Researcher: The target is the bacterial molybdopterin synthase catalytic subunit.

Target sequence: MKRHLILTPDPIDEAALIAGRSMSHGMGAVIIFLGVVRGTEGEATIAAIDYEAFQKMAERQFGLLFDQMEKRWPIESVSLVHRVGVVRVNEASLWVEIVAPHRGEAFAACQWLIDEMKRVVPIWKKPLTGEGPADTVGEGEKGKGGKGDRRGVK

Starting binder: MLVREYPFEDKNDIEFSVKIYRDGDEVYYELYNTENLSEEEKELPRELGEKSVEKIKLGIRLI

Predicted starting complex, target first:
Amino acid sequence: MKRHLILTPDPIDEAALIAGRSMSHGMGAVIIFLGVVRGTEGEATIAAIDYEAFQKMAERQFGLLFDQMEKRWPIESVSLVHRVGVVRVNEASLWVEIVAPHRGEAFAACQWLIDEMKRVVPIWKKPLTGEGPADTVGEGEKGKGGKGDRRGVK
Amino acid sequence: MLVREYPFEDKNDIEFSVKIYRDGDEVYYELYNTENLSEEEKELPRELGEKSVEKIKLGIRLI
Repeated sequence: MKRHLILTPDPIDEAALIAGRSMSHGMGAVIIFLGVVRGTEGEATIAAIDYEAFQKMAERQFGLLFDQMEKRWPIESVSLVHRVGVVRVNEASLWVEIVAPHRGEAFAACQWLIDEMKRVVPIWKKPLTGEGPADTVGEGEKGKGGKGDRRGVK
Repeated sequence: MLVREYPFEDKNDIEFSVKIYRDGDEVYYELYNTENLSEEEKELPRELGEKSVEKIKLGIRLI
């Protein structure tokens, strides 16, 4: 399975992503999903979302998801682009492209990947109302202990 | 109470996790099933725990 993963502050260049696609003659389906920033977050009206990724861990978790996808479905390629930083309303923050022999596996793999990445990939979103929120450095871990590798501060 | 969990697999398909808890005003993380991981292998899970605690204290959510 071919894999393409980009975490980028840059706008998603859909034309370049389409032009860069290669398909073998046995492939009969391409599915593309665009995640687009909506003007609402819960009950609030927003102007943008500020995305932050823990890049090393996000890359590790996507790699694990791609390994699982390769075992489950005959996917030829997966291409995933997620923006980081400030993404305005009506701009795309996510591009997912799946190339497969048939539509069934293309739809199933795409839906599964998007659902799983929201569960296990550390990318955070902070809604912006037109004011830049102060980036407060939070308190670090106070320690670990106990079962598993818990750091011992509660 | 448990407020977040990140499951992982090691190179031998053994599941481990980072769990985030809130207990009153305290937010903290724990690593589970990691006793067989090296200290090097625990570095990213620990950093994830630290970042996740920070985000929860700030009210910042996952995608």

Modeller: The structures are computed, so every effect on binding is a prediction rather than a measurement.

Researcher: The first round changes the binder's Phe8 to His and Arg46 to Pro. Phe8 rests against target Met57 and Gln61, while Arg46 has no lasting contact. What happens?

Modeller: Predicted binding is greatly reduced, so the starting binder remains the template, the best design so far. The variant has no reliable placement on the target. Proline may disrupt the helix, and histidine may suit the methionine less well, but their effects cannot be separated.

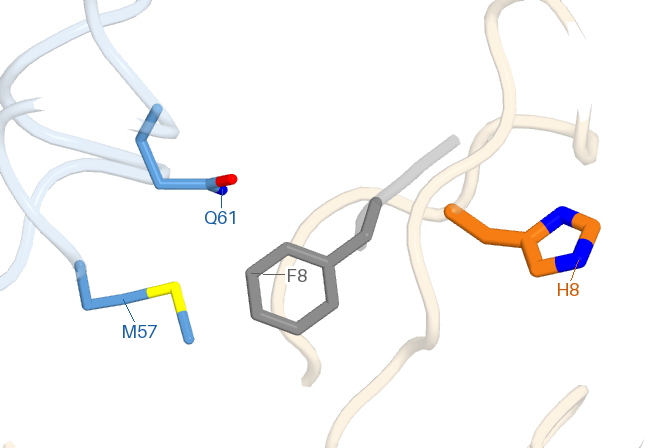
Binder Phe8 to His, overlaid on the earlier pose near target Met57 and Gln61, with the old side chain gray, the new one orange and target residues blue. Throughout, dashed lines are the polar contacts of just the one model drawn; the discussion ignores those that don't recur across predictions.

Researcher: What about Leu44 to Val with Ile63 to Val? Leu44 touches target Phe54, Lys56 and Met57. Ile63 meets target Tyr51, His82 and Ile123, and its backbone hydrogen-bonds to Lys118 and Ile123.

Modeller: The modelled interaction gets much weaker, and the template stays. No dependable pose emerges. Valine is shorter than either original residue and may leave gaps.

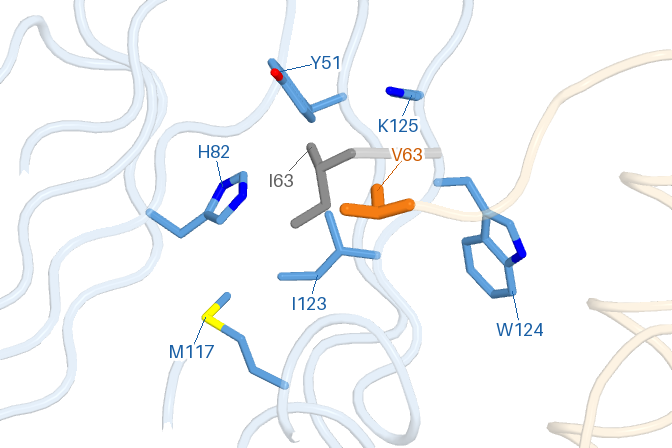
Binder Ile63 to Val, near target Tyr51, His82 and Ile123.

Researcher: Next are Glu50 to Asn and Lys in place of Leu62. Glu50, in the helix, has no steady partner, while Leu62, in the terminal loop, lies against target Pro122 and Trp124.

Modeller: Predicted binding is greatly improved, and this becomes the template. Lys62 hydrogen-bonds to the backbone of target Lys118 and Val121 and touches Arg119 and Trp124, while Asn50 only grazes the target. The binder shifts, and its Lys51 and Ile63 give up some contacts. Lysine's amino group probably suits those backbone carbonyls, though Leu62 to Lys is not tested alone.

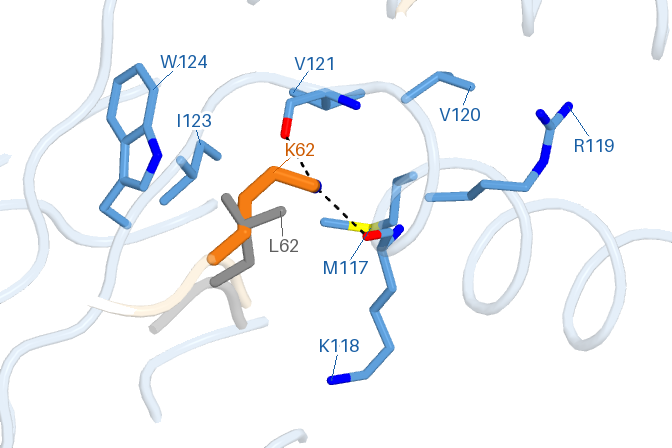
Binder Leu62 to Lys, near target Lys118, Val121 and Trp124.

Researcher: And Arg4 to Gln with Asp13 to Gly? Arg4, on the first strand, brushes target Lys118 and Arg119; Asp13 has no regular contact.

Modeller: The modelled interaction gets stronger, and both replacements carry forward. Gln4 hydrogen-bonds to the backbone of target Arg119, while Gly13 stays out of contact. That bond may help, as may removing positive charge beside basic target residues, but a contribution from Gly13 remains possible.

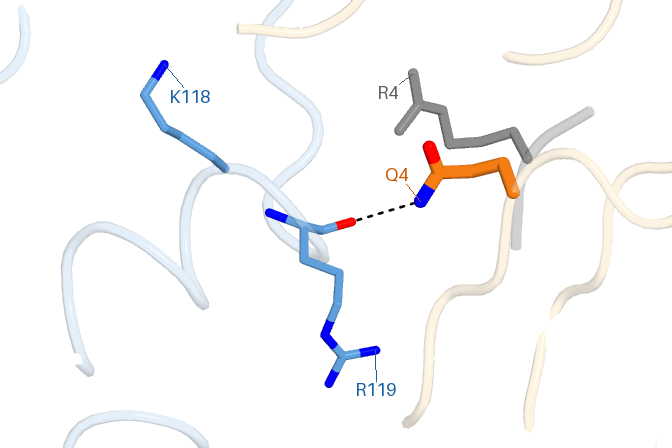
Binder Arg4 to Gln, near target Lys118 and Arg119.

Researcher: How does Ile63 to Trp fare? The isoleucine now sits against target Tyr51, Lys118 and Ile123, pairing with the backbone of Ile123.

Modeller: Predicted binding is sharply reduced, so Ile63 stays. Tryptophan keeps the backbone pairing and reaches target His82, Met117 and Lys125, but loses Tyr51. Despite touching more, the bulky ring may fit this site less well.

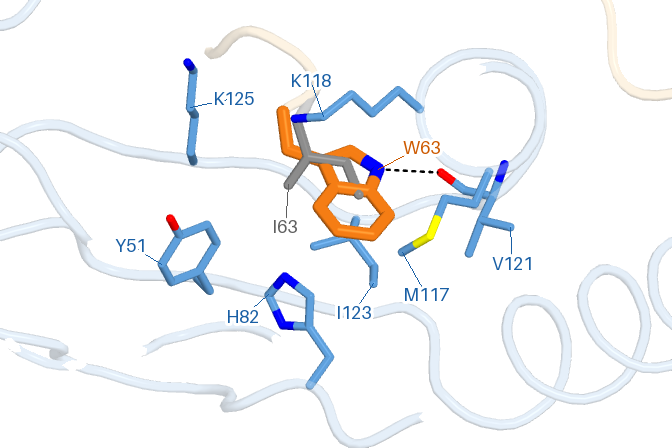
Binder Ile63 to Trp, near target Tyr51, His82, Met117 and Ile123.

Researcher: This round pairs Phe8 to Arg with Tyr28 to Pro. Phe8 contacts target Met57, Arg60 and Gln61; Tyr28, on the third strand, has no steady target partner.

Modeller: The modelled interaction gets far weaker, and neither is kept. Arg8 loses the ring's packing and brings positive charge near target Arg60, while binder Glu9 loses its hold on target Arg60 and Leu64. Repulsion, a strand distorted by proline, or both could be responsible.

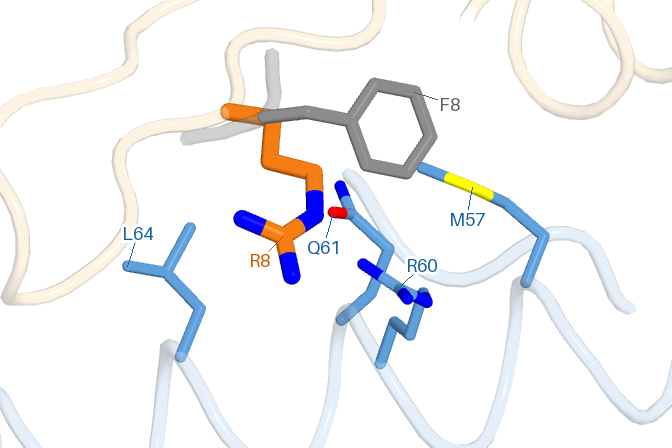
Binder Phe8 to Arg, near target Met57, Arg60 and Gln61.

Researcher: What of Glu54 to His with Lys62 to Met? Glu54 makes no lasting contact. Lys62 bonds to the backbone of target Lys118 and Val121 and touches Trp124.

Modeller: Predicted binding is greatly reduced, leaving the template in place. The variant's position is uncertain. Methionine cannot donate lysine's side-chain hydrogen bonds, a plausible cause, although His54 may also matter.

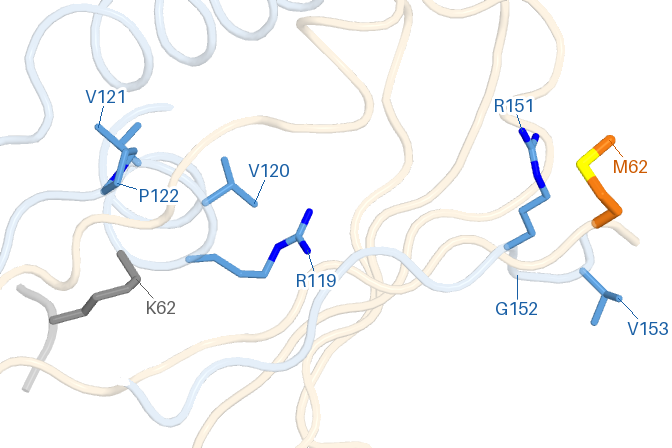
Binder Lys62 to Met, overlaid on the earlier pose near target Arg119, Val121 and Pro122.

Researcher: Now take Tyr6 to His and Glu54 to Asp. Tyr6 covers target Val120 and Pro122, and Glu54 is still unengaged.

Modeller: The pair makes the modelled interaction much weaker and is dropped. His6 has no stable contact, and binder Gln4 loses its hydrogen bond. Asp54 bonds to the backbone of target Gly145 and Gly146, but that probably flexible stretch may be a poor substitute for a hydrophobic patch.

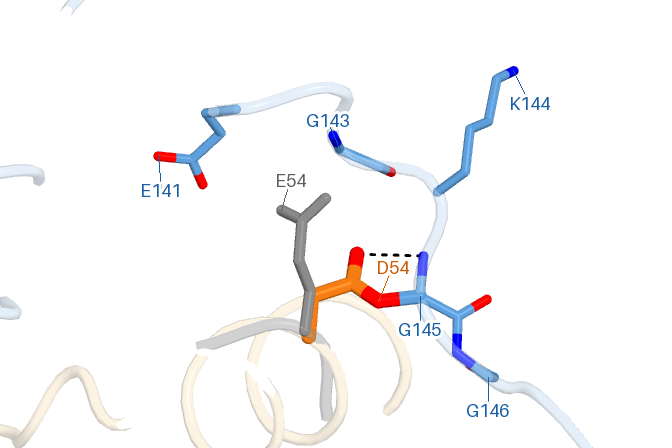
Binder Glu54 to Asp, near target Gly145 and Gly146.

Researcher: What follows from Leu44 to Ile with Ile60 to Met? Leu44 touches target Phe54, Lys56 and Met57; Ile60, in the terminal loop, touches target Trp124.

Modeller: Predicted binding is reduced by a large margin, and the template holds. Ile44 keeps only target Met57, while Met60 spreads across target Glu52, Trp124, Lys125 and Lys126. The binder moves, and its Gln4 and Lys62 lose their bonds to target Arg119 and Lys118, respectively. Isoleucine's branching near the backbone may fit poorly at position 44.

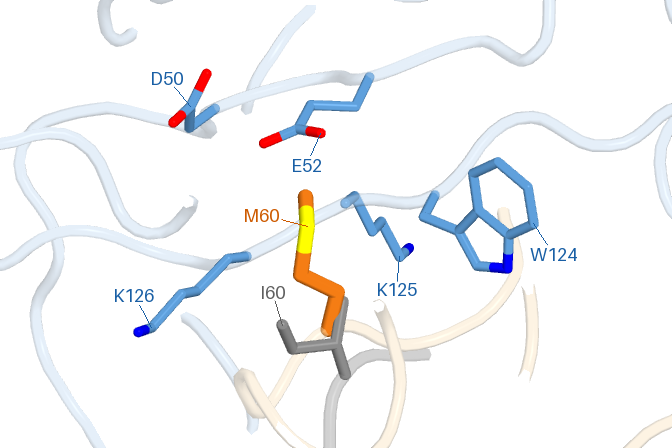
Binder Ile60 to Met, near target Glu52, Trp124, Lys125 and Lys126.

Researcher: And Ile60 to Met alone, starting from that same contact with target Trp124?

Modeller: The modelled interaction gets weaker, so Ile60 stays. Met60 makes the same broad contacts, but binder Gln4 and Pro7 lose hydrogen bonds, suggesting a cost elsewhere on the interface. The milder loss implies that Ile44 adds to the previous round's penalty.

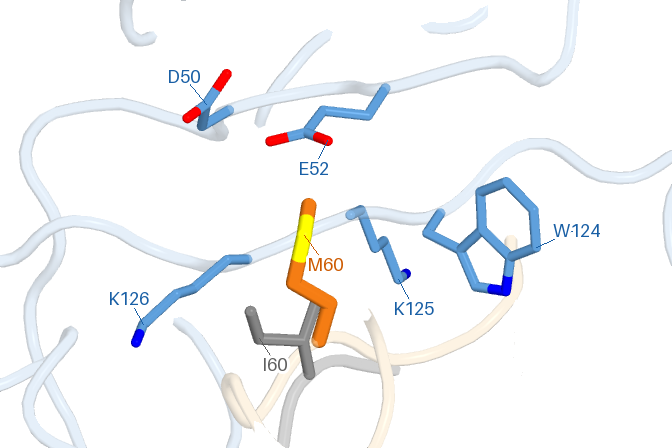
Binder Ile60 to Met, beside target Glu52, Trp124 and Lys126.

Researcher: What does Pro45 to Lys do? This helix proline only skims target Met57.

Modeller: Predicted binding is greatly reduced, and proline is retained. No convincing pose appears, and so light a contact does not explain the loss. Proline may shape the helix locally.

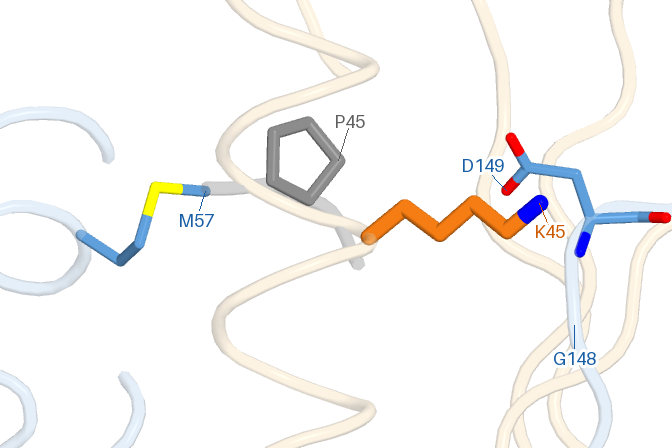
Binder Pro45 to Lys, overlaid on the earlier pose near target Met57.

Researcher: Next is Leu44 to Asp, replacing the side chain against target Phe54, Lys56 and Met57.

Modeller: The modelled interaction gets stronger, giving a new template. Asp44 leaves target Phe54 but still touches Lys56 and Met57, and forms a salt bridge with Lys56. Binder Phe16, Pro45 and Leu48 gain packing against target Arg60, Met57 and Trp124, respectively, while Ile60 leaves that tryptophan. Charge pairing seems to serve this spot better than the hydrophobic side chains tried.

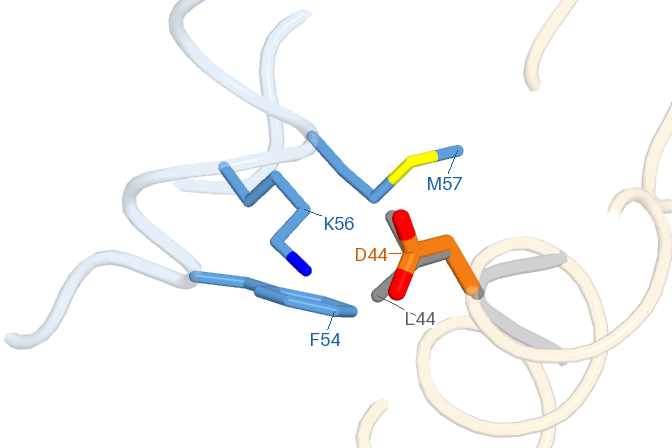
Binder Leu44 to Asp, near target Phe54, Lys56 and Met57.

Researcher: How about Phe8 to Leu with Lys55 to Ile? Phe8 now touches target Met57, Arg60, Gln61 and Leu64. Lys55, in the helix, forms a salt bridge with target Glu52 and leans on Trp124.

Modeller: Predicted binding is reduced, and neither carries forward. Leu8 misses target Leu64. Ile55 keeps target Trp124 but loses the salt bridge, which binder Lys51 takes over. The packing just gained by binder Phe16, Pro45 and Leu48 also disappears, so a looser fit may be the cause.

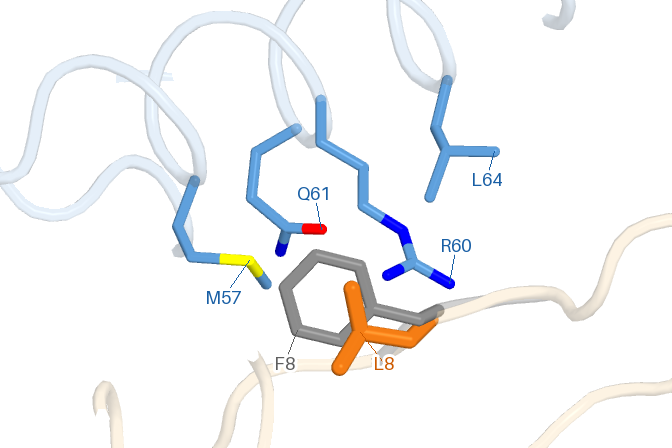
Binder Phe8 to Leu, with the old binder overlaid on the new pose near target Met57, Arg60, Gln61 and Leu64.

Researcher: From those same contacts, what about Phe8 to Tyr with Lys55 to Gln?

Modeller: Predicted binding is essentially unchanged, and the template stays. Tyr8 preserves the ring's contacts and hydrogen-bonds to the backbone of target Met57. Gln55 touches target Trp124 and hydrogen-bonds to Glu52, which again pairs with binder Lys51. An aromatic at 8 and a polar residue at 55 apparently preserve what matters.

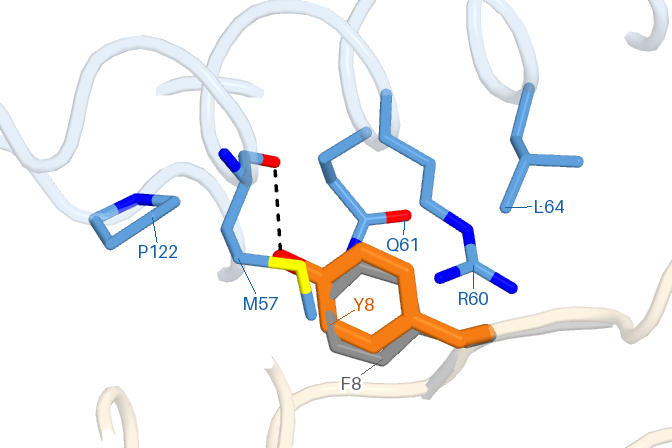
Binder Phe8 to Tyr, near target Met57, Arg60, Gln61 and Leu64.

Researcher: This round has Phe16 to Tyr and Ile63 to Val. Phe16, on the second strand, touches target Arg60; Ile63 still meets target Tyr51, Lys118 and Ile123.

Modeller: The modelled interaction gets far weaker, with no trustworthy pose, and both are dropped. Both variants containing Val63 fare badly, which casts suspicion on the shorter side chain, though neither isolates it.

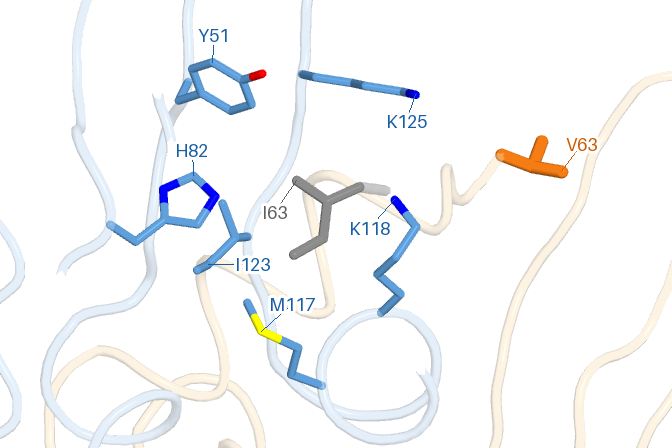
Binder Ile63 to Val, overlaid on the earlier pose near target Tyr51, Lys118 and Ile123.

Researcher: And Tyr6 to Phe with Arg61 to Glu? Tyr6 lies over target Val120 and Pro122, and Arg61 pairs backbone to backbone with target Lys125.

Modeller: Predicted binding stays about the same, so the template stands. Phe6 keeps the packing, suggesting the hydroxyl is dispensable. Glu61 keeps the backbone bond, though it sits near the like-charged target Glu41, and binder Leu48 loses touch with target Trp124.

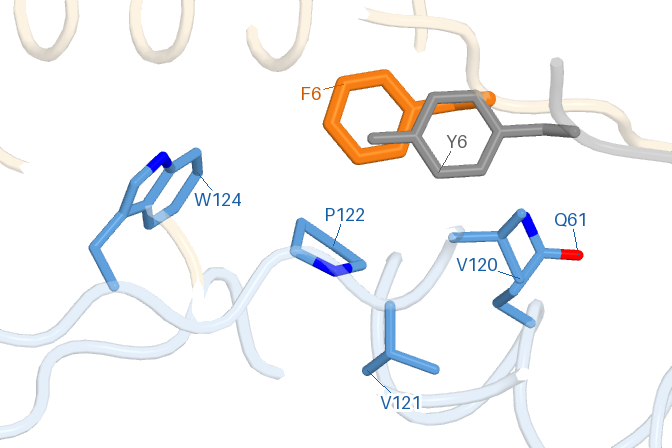
Binder Tyr6 to Phe, near target Val120 and Pro122.

Researcher: What about Glu47 to Val with Arg61 to Ile? Glu47, in the helix, rests on target Phe54, and Arg61 has that backbone bond to target Lys125.

Modeller: Predicted binding is greatly reduced, and neither is adopted. Without a reliable pose, contacts cannot explain why. Valine may destabilize the helix, or isoleucine may constrain the loop.

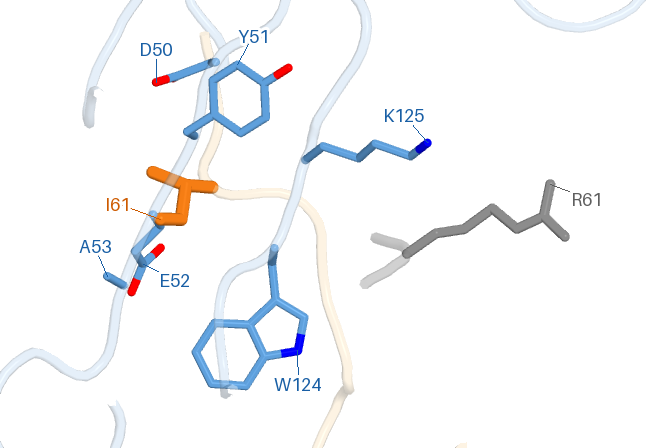
Binder Arg61 to Ile, overlaid on the earlier pose near target Glu52, Trp124 and Lys125.

Researcher: Which design comes out best overall?

Modeller: The one carrying Arg4 to Gln, Asp13 to Gly, Leu44 to Asp, Glu50 to Asn and Leu62 to Lys. Its predicted binding is greatly improved over the start, and its interface is modelled with confidence.

Its sequence: MLVQEYPFEDKNGIEFSVKIYRDGDEVYYELYNTENLSEEEKEDPRELGNKSVEKIKLGIRKI

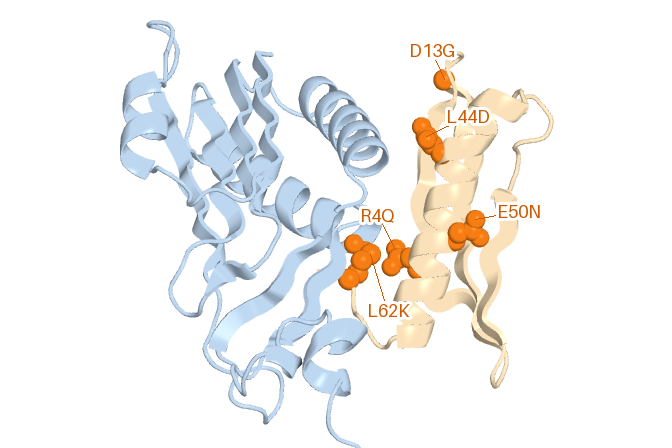
The whole final complex, with the target pale blue, the binder pale orange and side chains that differ from the start as orange spheres.

Researcher: What does this target want from a binder?

Modeller: On the binder's first strand, the predictions favor Phe or Tyr at 6, over target Val120 and Pro122, and at 8, against target Met57, Arg60, Gln61 and Leu64. A neutral hydrogen-bonding residue appears to suit position 4.

In the helix, they favor Asp at 44 beside target Lys56, and Pro at 45. Binder Leu48 covers target Phe54, Met57, Pro122 and Trp124, though it is never varied, and Lys or Gln at 55 can partner target Glu52.

In the terminal loop, they favor backbone pairing with target Ile123 and Lys125, Lys at 62 to reach the target's backbone carbonyls, and Ile at 60 and 63.

They disfavor Lys at 45, Met at 60 and Trp at 63. Paired replacements also argue, less firmly, against His at 6, His or Arg at 8, Val or Ile at 44, Met at 62, Val at 63 and new prolines in a helix or strand. Matching the local charge, shape and hydrogen bonding seems to do more for predicted binding than a larger side chain that touches more of the target.